Changes to a nanobody designed against bacterial ribosomal protein uL24

The target is the bacterial large ribosomal subunit protein uL24.

Target sequence: MHVKKGDSIIVLTGEDRGKTGRVLLTIPKRNRVIVEGINFVIRHTRPTQTSPQGGRIQKEAPIHASNVRVISEG

Starting nanobody, numbered sequentially rather than by an antibody scheme: EVQLVESGGGLVQPGGSLRLSCTASGMISNIEMMGWYRQAPGNQRELAATILSGGVPVYADSVKGRFTISRDKNTVYLQMNSLKPEDTAVYYCHLDRRVGAHGNKQYWGQGTQVTVSS

Modelled complex:
Amino acid sequence: MHVKKGDSIIVLTGEDRGKTGRVLLTIPKRNRVIVEGINFVIRHTRPTQTSPQGGRIQKEAPIHASNVRVISEG
Amino acid sequence: EVQLVESGGGLVQPGGSLRLSCTASGMISNIEMMGWYRQAPGNQRELAATILSGGVPVYADSVKGRFTISRDKNTVYLQMNSLKPEDTAVYYCHLDRRVGAHGNKQYWGQGTQVTVSS
């Protein structure tokens, strides 16, 4: 995998094409990365003892590493 | 083999302008990015400006509003206005093309010096 945690990347495909962000996490087995500010999805969290009503949160979801390029090493 | 031929660098005063150009010699398909990275002494090489396939320009925050990138076929141009001493660097022409479904190949110029000094 050509991308490591801390790198800044540019997105080459999809609705986030042209956006940049820093790599928060790599998932080498699936050739995927999680990038700050990129590929947000809405999660509906289940009720728990600490959050009995649940809720809605936005989190970055993984994207395929072949769809990014490193623009600055972290 | 693809070669990138750069021109347009030089010495200018703060607030001045330069126009860089870069031509890819040879025919290449599937160009994904074409533009410039820059490297100041003691720093890592960083993206300054690039054009993605489909004509989408992308700029580093430090140059937005001052630099304008454009592309005509295999030639890319960088108009650099309102230059600051912080823009002093070697500017490397860069081209990235897709190879297959998940691969790429990158090409780099030899670099052109831009110096902004009073």
């Amino acid at each position: 995998m050509h991308v490591k945690k801390g790198d800044s990347i540019i997105v080459l495909t999809g609705e986030d094409r042209g956006k940049t962000g820093r790599v928060l996490l790599t998932i080498p087995k699936r050739n995927r990365v999680i990038v700050e500010g990129i590929n947000f999805v809405i999660r509906h969290t289940r009720p728990t003892q600490t959050s009995p009503q649940g809720g809605r949160i936005q989190k970055e979801a993984p994207i395929h590493a072949s769809n990014v390029r490193v623009i600055s090493e972290g | 083999e693809v070669q990138l031929v750069e021109s347009g660098g030089g010495l200018v005063q703060p607030g001045g302008s330069l126009r860089l150009s870069c031509t890819a010699s040879g025919m290449i398909s599937n160009i994904e990015m074409m533009g410039w990275y820059r490297q100041a002494p003691g720093n890592q090489r960083e993206l300054a400006a690039t054009i993605l396939s489909g004509g989408v320009p992308v700029y580093a925050d430090s140059v937005k509003g001052r630099f304008t990138i454009s592309r005509d076929k295999n030639t890319v141009y960088l108009q650099m206005n309102s230059l600051k001493p912080e823009d002093t660097a070697v500017y490397y022409c860069h081209l990235d093309r897709r190879v297959g479904a998940h691969g790429n190949k990158q090409y780099w110029g030899q670099g052109t010096q831009v110096t902004v000094s009073s």

Every structure and outcome described here is a computed prediction, and none rests on measurement.

Trial 1. The change V58L lengthens a CDR2 side chain that packs against the target's Ile10. When introduced into the starting design, it is predicted to impair binding severely. The variant has no reliable placement on the target. Leucine is just as hydrophobic as valine, so the likely difficulty is shape: the space beside Ile10 may suit only a short side chain.

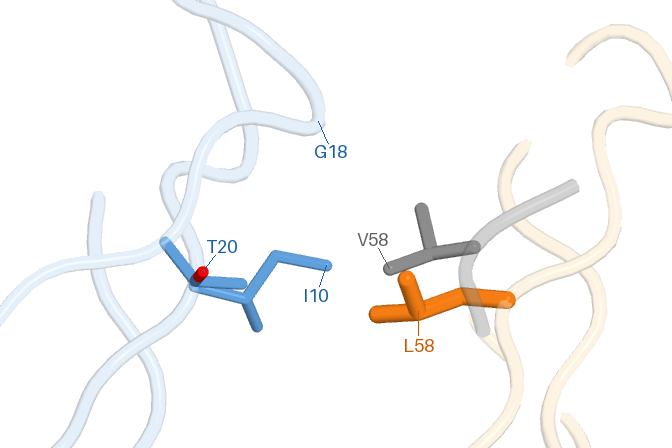
V58L beside target Ile10, Gly18 and Thr20, with the old side chain gray, the new one orange and the target's residues blue. The close-ups each come from a single predicted structure, whose polar contacts are dashed; the text follows the consensus of the predictions, so the two can differ.

Trial 2. L52S puts a small polar residue in place of the CDR2 leucine that rests on the target's Ile10 and Arg17. The prediction is a large reduction in binding, with no well-defined complex. Leucine probably fits closely over Ile10 and the hydrocarbon stem of Arg17, a surface that serine is too short and polar to cover.

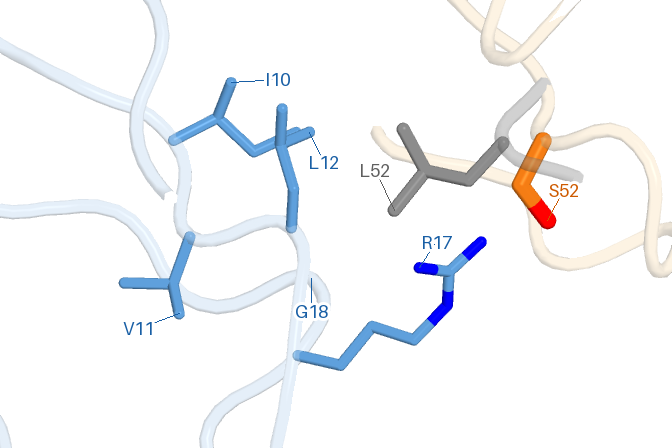
L52S laid onto the earlier design's pose, near target Ile10, Leu12 and Arg17.

Trial 3. E32Y replaces a CDR1 glutamate that only grazes the target's Leu12 and Arg17. The variant is predicted to be highly detrimental, and its position on the target becomes uncertain. The loss of such faint contacts hardly explains this. More plausibly, a broad, rigid ring is hard to accommodate at this edge of the interface.

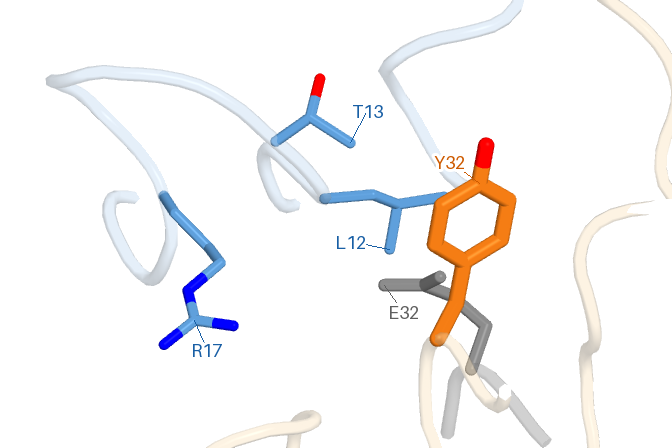
E32Y near target Leu12, Thr13 and Arg17.

Trial 4. D96W alters CDR3, where Asp96 lies against the target's Arg69 and forms a salt bridge with it. The substitution sharply reduces predicted affinity and leaves no dependable binding mode. Tryptophan can stack on arginine, but here it removes the countercharge and adds considerable bulk, probably disrupting a closely fitted ion pair.

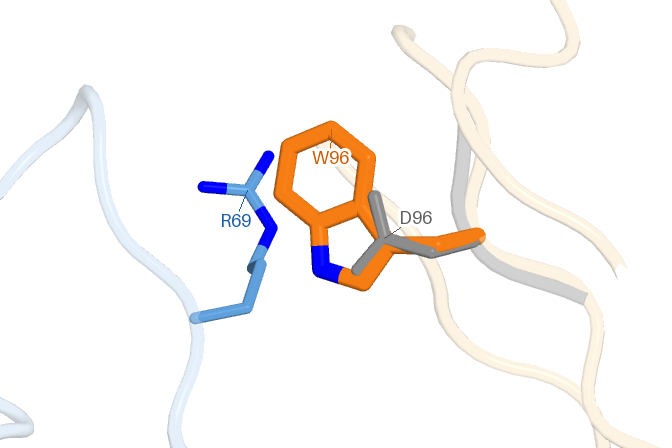
D96W laid onto the earlier design's pose, beside target Arg69.

Trial 5. D96E adds one methylene group to the same binder residue, the acidic partner of the target's Arg69. In the model, this appears to hurt binding badly, and the nanobody finds no convincing orientation. Since the charge is retained, the result suggests that the salt bridge also depends on reach, with aspartate holding its carboxylate at the required distance.

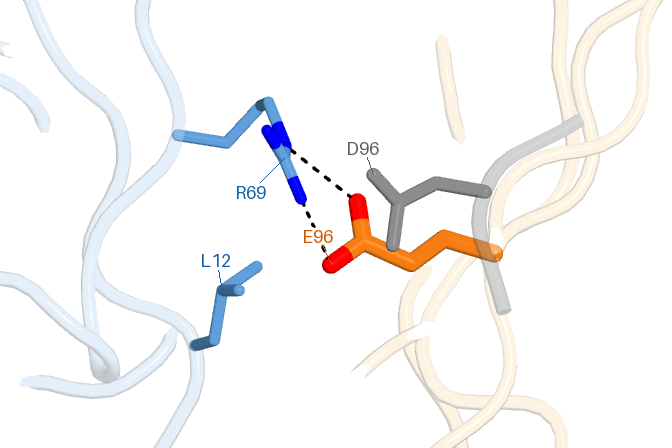
D96E near target Leu12 and Arg69.

Trial 6. L52Y offers an aromatic ring to the target's Ile10 and Arg17, where the binder's Leu52 packs. Once introduced, it is expected to weaken binding greatly. No trustworthy arrangement of the two proteins emerges. Tyrosine supplies ample nonpolar surface, but its long, flat side chain probably cannot occupy the space that branched leucine fills.

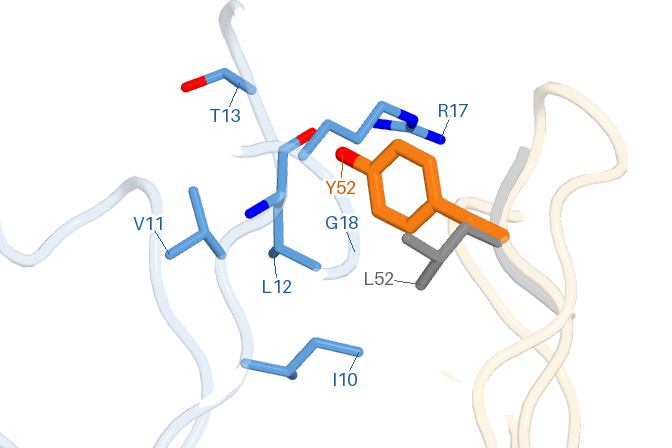
L52Y laid onto the earlier design's pose, near target Ile10, Leu12 and Arg17.

Trial 7. R98S removes a CDR3 arginine whose positive charge lies close to that of the target's Arg69. The computed result is essentially unchanged binding, so the starting design remains the current lead. Ser98 forms a hydrogen bond with Arg69, but three contacts disappear elsewhere: binder Met33 no longer packs on target Leu12, and framework residues Tyr37 and Leu47 lose their hydrogen bonds to the target backbone at Val70 and Ile71. These losses may cancel the benefit of relieving the repulsion.

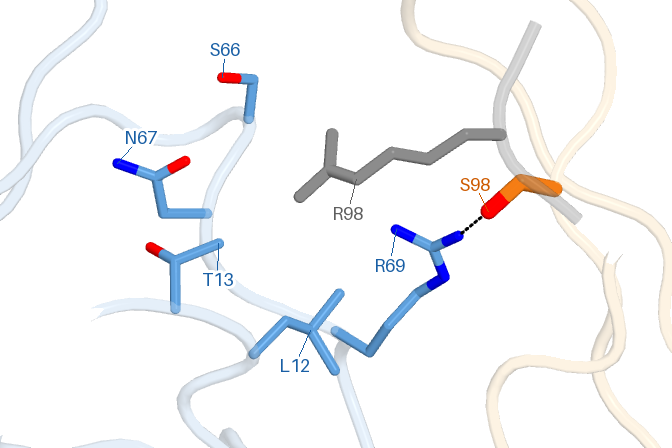
R98S near target Ser66, Asn67 and Arg69.

Trial 8. E32K reverses the charge of the CDR1 residue that brushes the target's Leu12 and Arg17. The variant is predicted to be beneficial and becomes the current lead. Lys32 packs against target Leu12 and Thr13, probably because its slender, flexible chain can lie along a surface where tyrosine does not fit. No salt bridge appears to explain the gain.

CDR3 also adjusts. Binder Arg98 gains a hydrogen bond to target Asn67, and binder Asn104 gains one to the backbone of target Ser66. The binder's Gln106 now packs on target Arg69, while its Asp96 and Asn104 cease to do so. Some of the benefit may therefore be indirect.

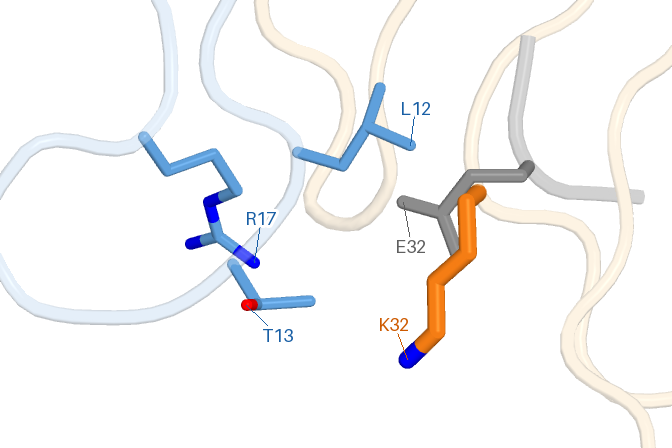
E32K beside target Leu12, Thr13 and Arg17.

Trial 9. D96Y is made in the current lead, which carries Lys32 and retains the salt bridge from its Asp96 to the target's Arg69. This substitution causes a steep fall in predicted affinity, and the complex is no longer well defined. Tyrosine can form hydrogen bonds, but a neutral hydroxyl at the end of a ring probably reproduces neither the charge nor the position of the carboxylate.

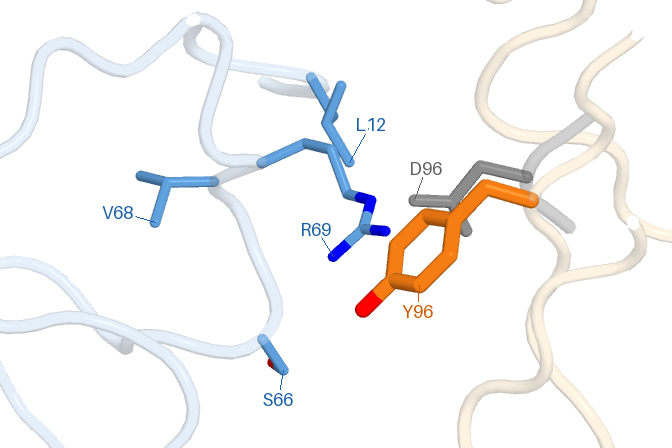
D96Y near target Leu12, Ser66, Val68 and Arg69.

Trial 10. G54D places an acid in CDR2, at a glycine that makes only glancing contact with the target's Arg17. The calculation points to much weaker binding, without a settled placement of the nanobody. An opposite charge near arginine is attractive in principle. However, glycine permits backbone angles that other residues resist, and the loop may depend on that freedom.

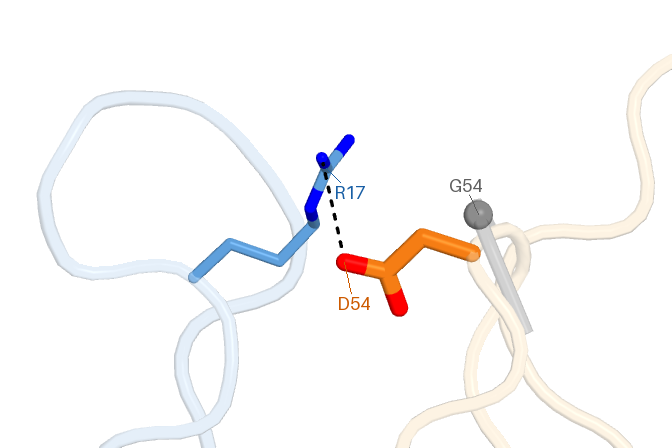
G54D beside target Arg17.

Trial 11. G54S gives the same binder glycine, at the fringe of the target's Arg17, a small uncharged side chain. Introducing it is predicted to impair binding severely, and the model yields no reliable complex. Because serine and aspartate fare alike, charge is unlikely to be the cause. The turn may need glycine's flexibility or lack room for a side chain, although the contacts cannot distinguish these explanations.

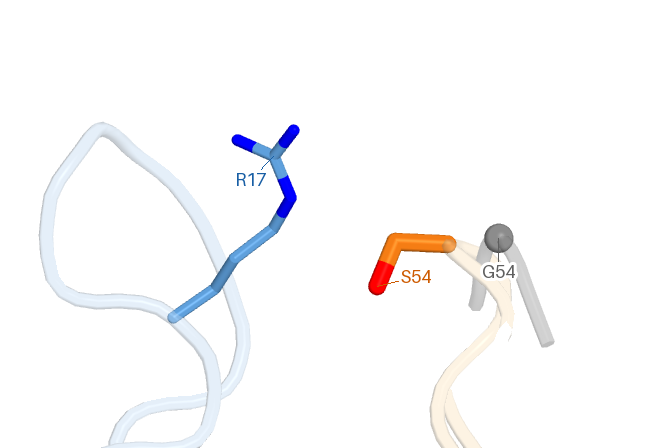
G54S beside target Arg17.

Trial 12. L52R puts a long, positively charged residue where the binder's leucine meets target Ile10 and Arg17. The forecast is a major loss of binding, with no stable orientation identified. Arginine probably matches the shape of this site poorly, and it would also bring a charged group against nonpolar Ile10 and near the like charge of Arg17.

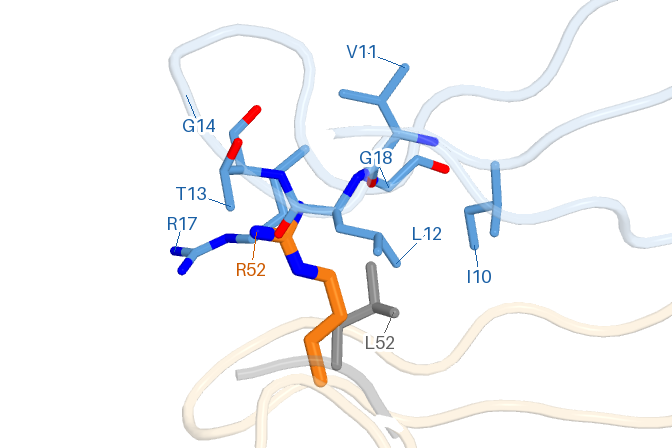
L52R laid onto the earlier design's pose, near target Ile10, Leu12 and Arg17.

Trial 13. L52P exchanges that same CDR2 leucine, in contact with target Ile10 and Arg17, for proline. The computed verdict is strongly detrimental, and the mode of binding is left unresolved. Although proline is nonpolar, its ring folds back onto the main chain and probably falls short of Ile10. It also removes a backbone amide hydrogen and may distort CDR2.

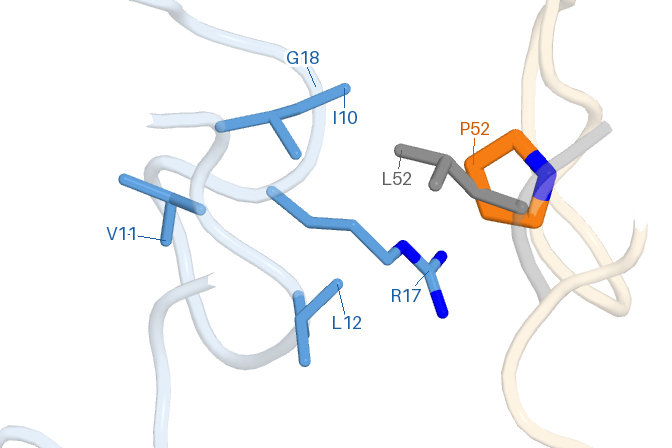
L52P laid onto the earlier design's pose, near target Ile10, Leu12 and Arg17.

Trial 14. D96V replaces the CDR3 aspartate paired with target Arg69 by a nonpolar residue of similar size. The substitution greatly lowers predicted affinity, and no credible complex results. Valine keeps the compactness without the charge, whereas glutamate keeps the charge with a longer chain. Taken together, the variants suggest that position 96 requires both properties.

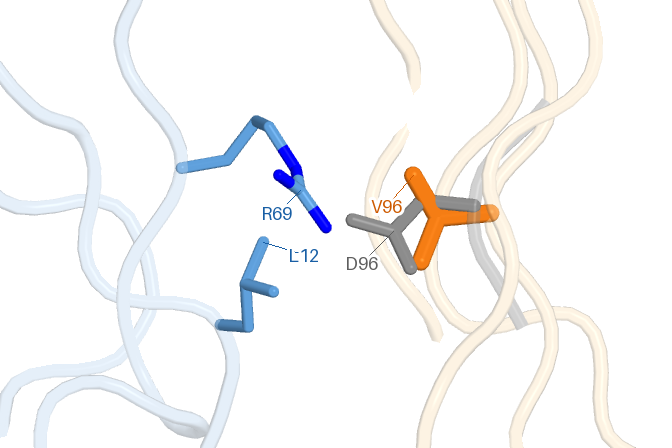
D96V near target Leu12 and Arg69.

Trial 15. L52W sets the largest aromatic side chain in place of the binder leucine lying on target Ile10 and Arg17. The model indicates serious harm to binding and cannot place the variant with confidence. The indole ring is probably too large. With smaller, larger and charged replacements all faring poorly, this site appears to select for leucine's shape as well as its hydrophobicity.

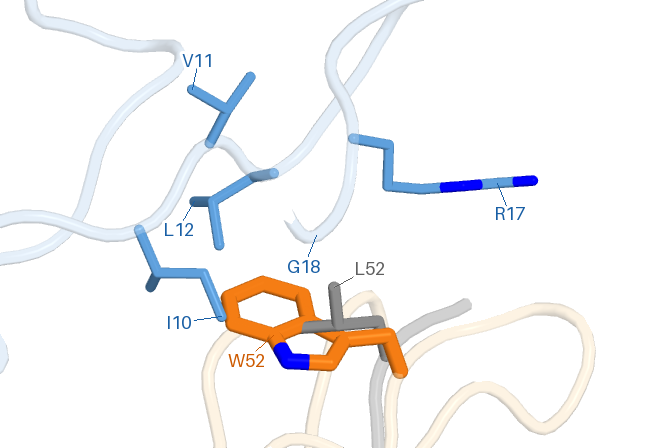
L52W laid onto the earlier design's pose, near target Ile10, Leu12 and Arg17.

Trial 16. V56L lengthens a CDR2 valine that has no persistent contact with the target. When introduced alongside Lys32, it improves predicted binding, and this variant becomes the current lead. Leu56 just reaches the target's Arg17 and Gly18. The extra carbon may extend the edge of the interface, though such light contact explains the gain only in part. The same exchange at binder position 58 alters a side chain already packed on the target, which may account for the different results.

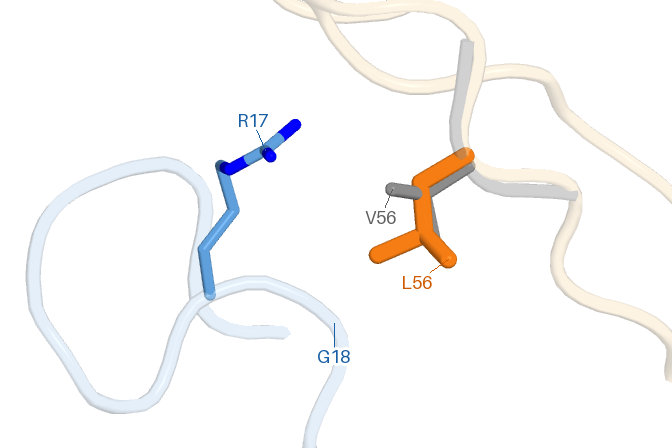
V56L near target Arg17 and Gly18.

Trial 17. N104F replaces the CDR3 asparagine that, in the current lead, forms a hydrogen bond with the backbone of target Ser66. The prediction is enhanced binding, and the change is carried forward with E32K and V56L. Phe104 packs against the target's His2 and Arg69. An aromatic face suits the flat imidazole and guanidinium groups of these residues, and this packing probably outweighs the lost hydrogen bond.

Other contacts shift as well. Binder Val58 now packs on target Gly18, and binder Asp96 takes the place of Gln106 in packing on target Arg69. Binder Lys32 loses its packing on target Thr13, while binder Arg98 gives up a hydrogen bond to target Ser66 and again approaches the like charge of Arg69.

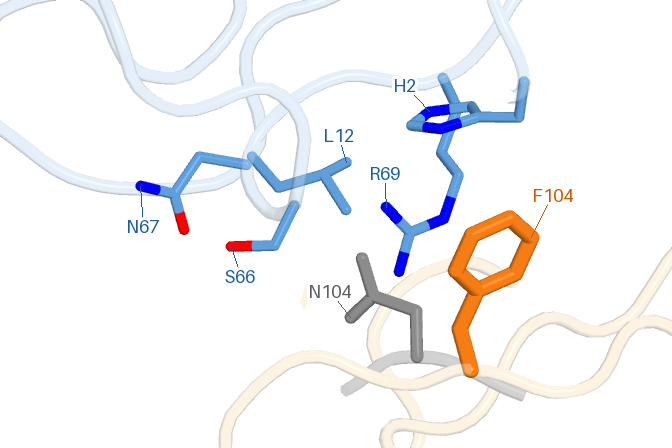
N104F among target His2, Ser66, Asn67 and Arg69.

Trial 18. V99I adds a carbon to a CDR3 residue that makes no lasting contact with the target. The variant is predicted to be inconsequential and is not kept. Ile99 likewise stays clear of the target, although the neighboring binder residue Arg98 loses its hydrogen bond to the backbone of target Ser66. Added hydrophobic surface presumably offers little when it has nothing to pack against.

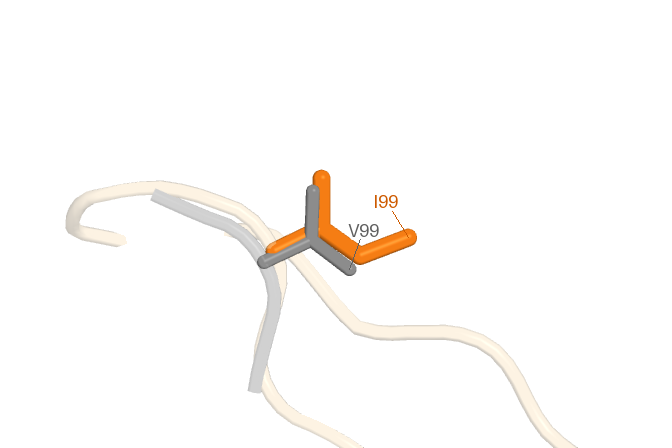
V99I, with no target residue close enough to be drawn.

The best design overall combines E32K, V56L and N104F. It is predicted to bind far better than the starting nanobody, and its interface is modelled with confidence.

Final sequence: EVQLVESGGGLVQPGGSLRLSCTASGMISNIKMMGWYRQAPGNQRELAATILSGGLPVYADSVKGRFTISRDKNTVYLQMNSLKPEDTAVYYCHLDRRVGAHGFKQYWGQGTQVTVSS

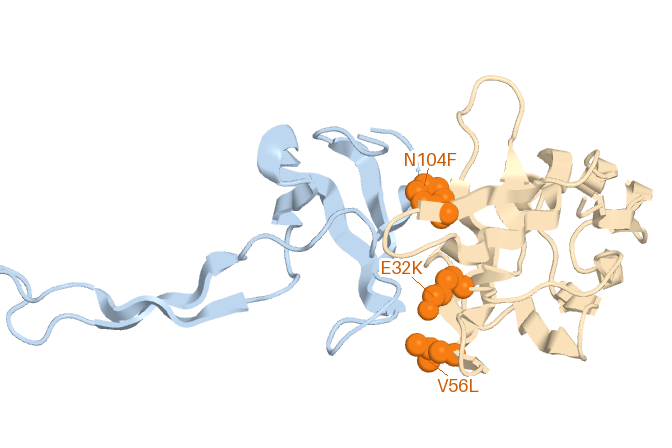
The whole final complex, with the target pale blue, the binder pale orange and the side chains that differ from the start shown as orange spheres.

The predictions favor a binder that fits closely around the target's Ile10 and Arg69. Ile10 is covered by the binder's Met33, Leu52 and Val58, with leucine preferred at 52 and valine at 58 over the replacements tried. Arg69 is best served by a short acid, binder Asp96, together with packing from Met33 and an aromatic residue at 104 that also reaches target His2. The nanobody's framework holds the adjoining stretch of target strand: its Tyr37 and Leu47 form hydrogen bonds to the backbone of Val70 and Ile71, and both pack on Ile71. These framework residues and Met33 are never varied, so their importance is inferred from contacts alone.

Around this core, the predictions favor leucine at binder position 56, which packs on target Arg17 in the final design, and lysine at 32, although that lysine is not among the final design's firm contacts. Binder Arg98 forms hydrogen bonds with target Ser66 and Asn67 despite the nearby charge of Arg69, and exchanging it for serine in the starting design brings no net predicted gain. The changes to avoid are a bulky ring at binder position 32, a side chain in place of Gly54, extra length at 58, and any departure from the shape of Leu52 or the charge and reach of Asp96.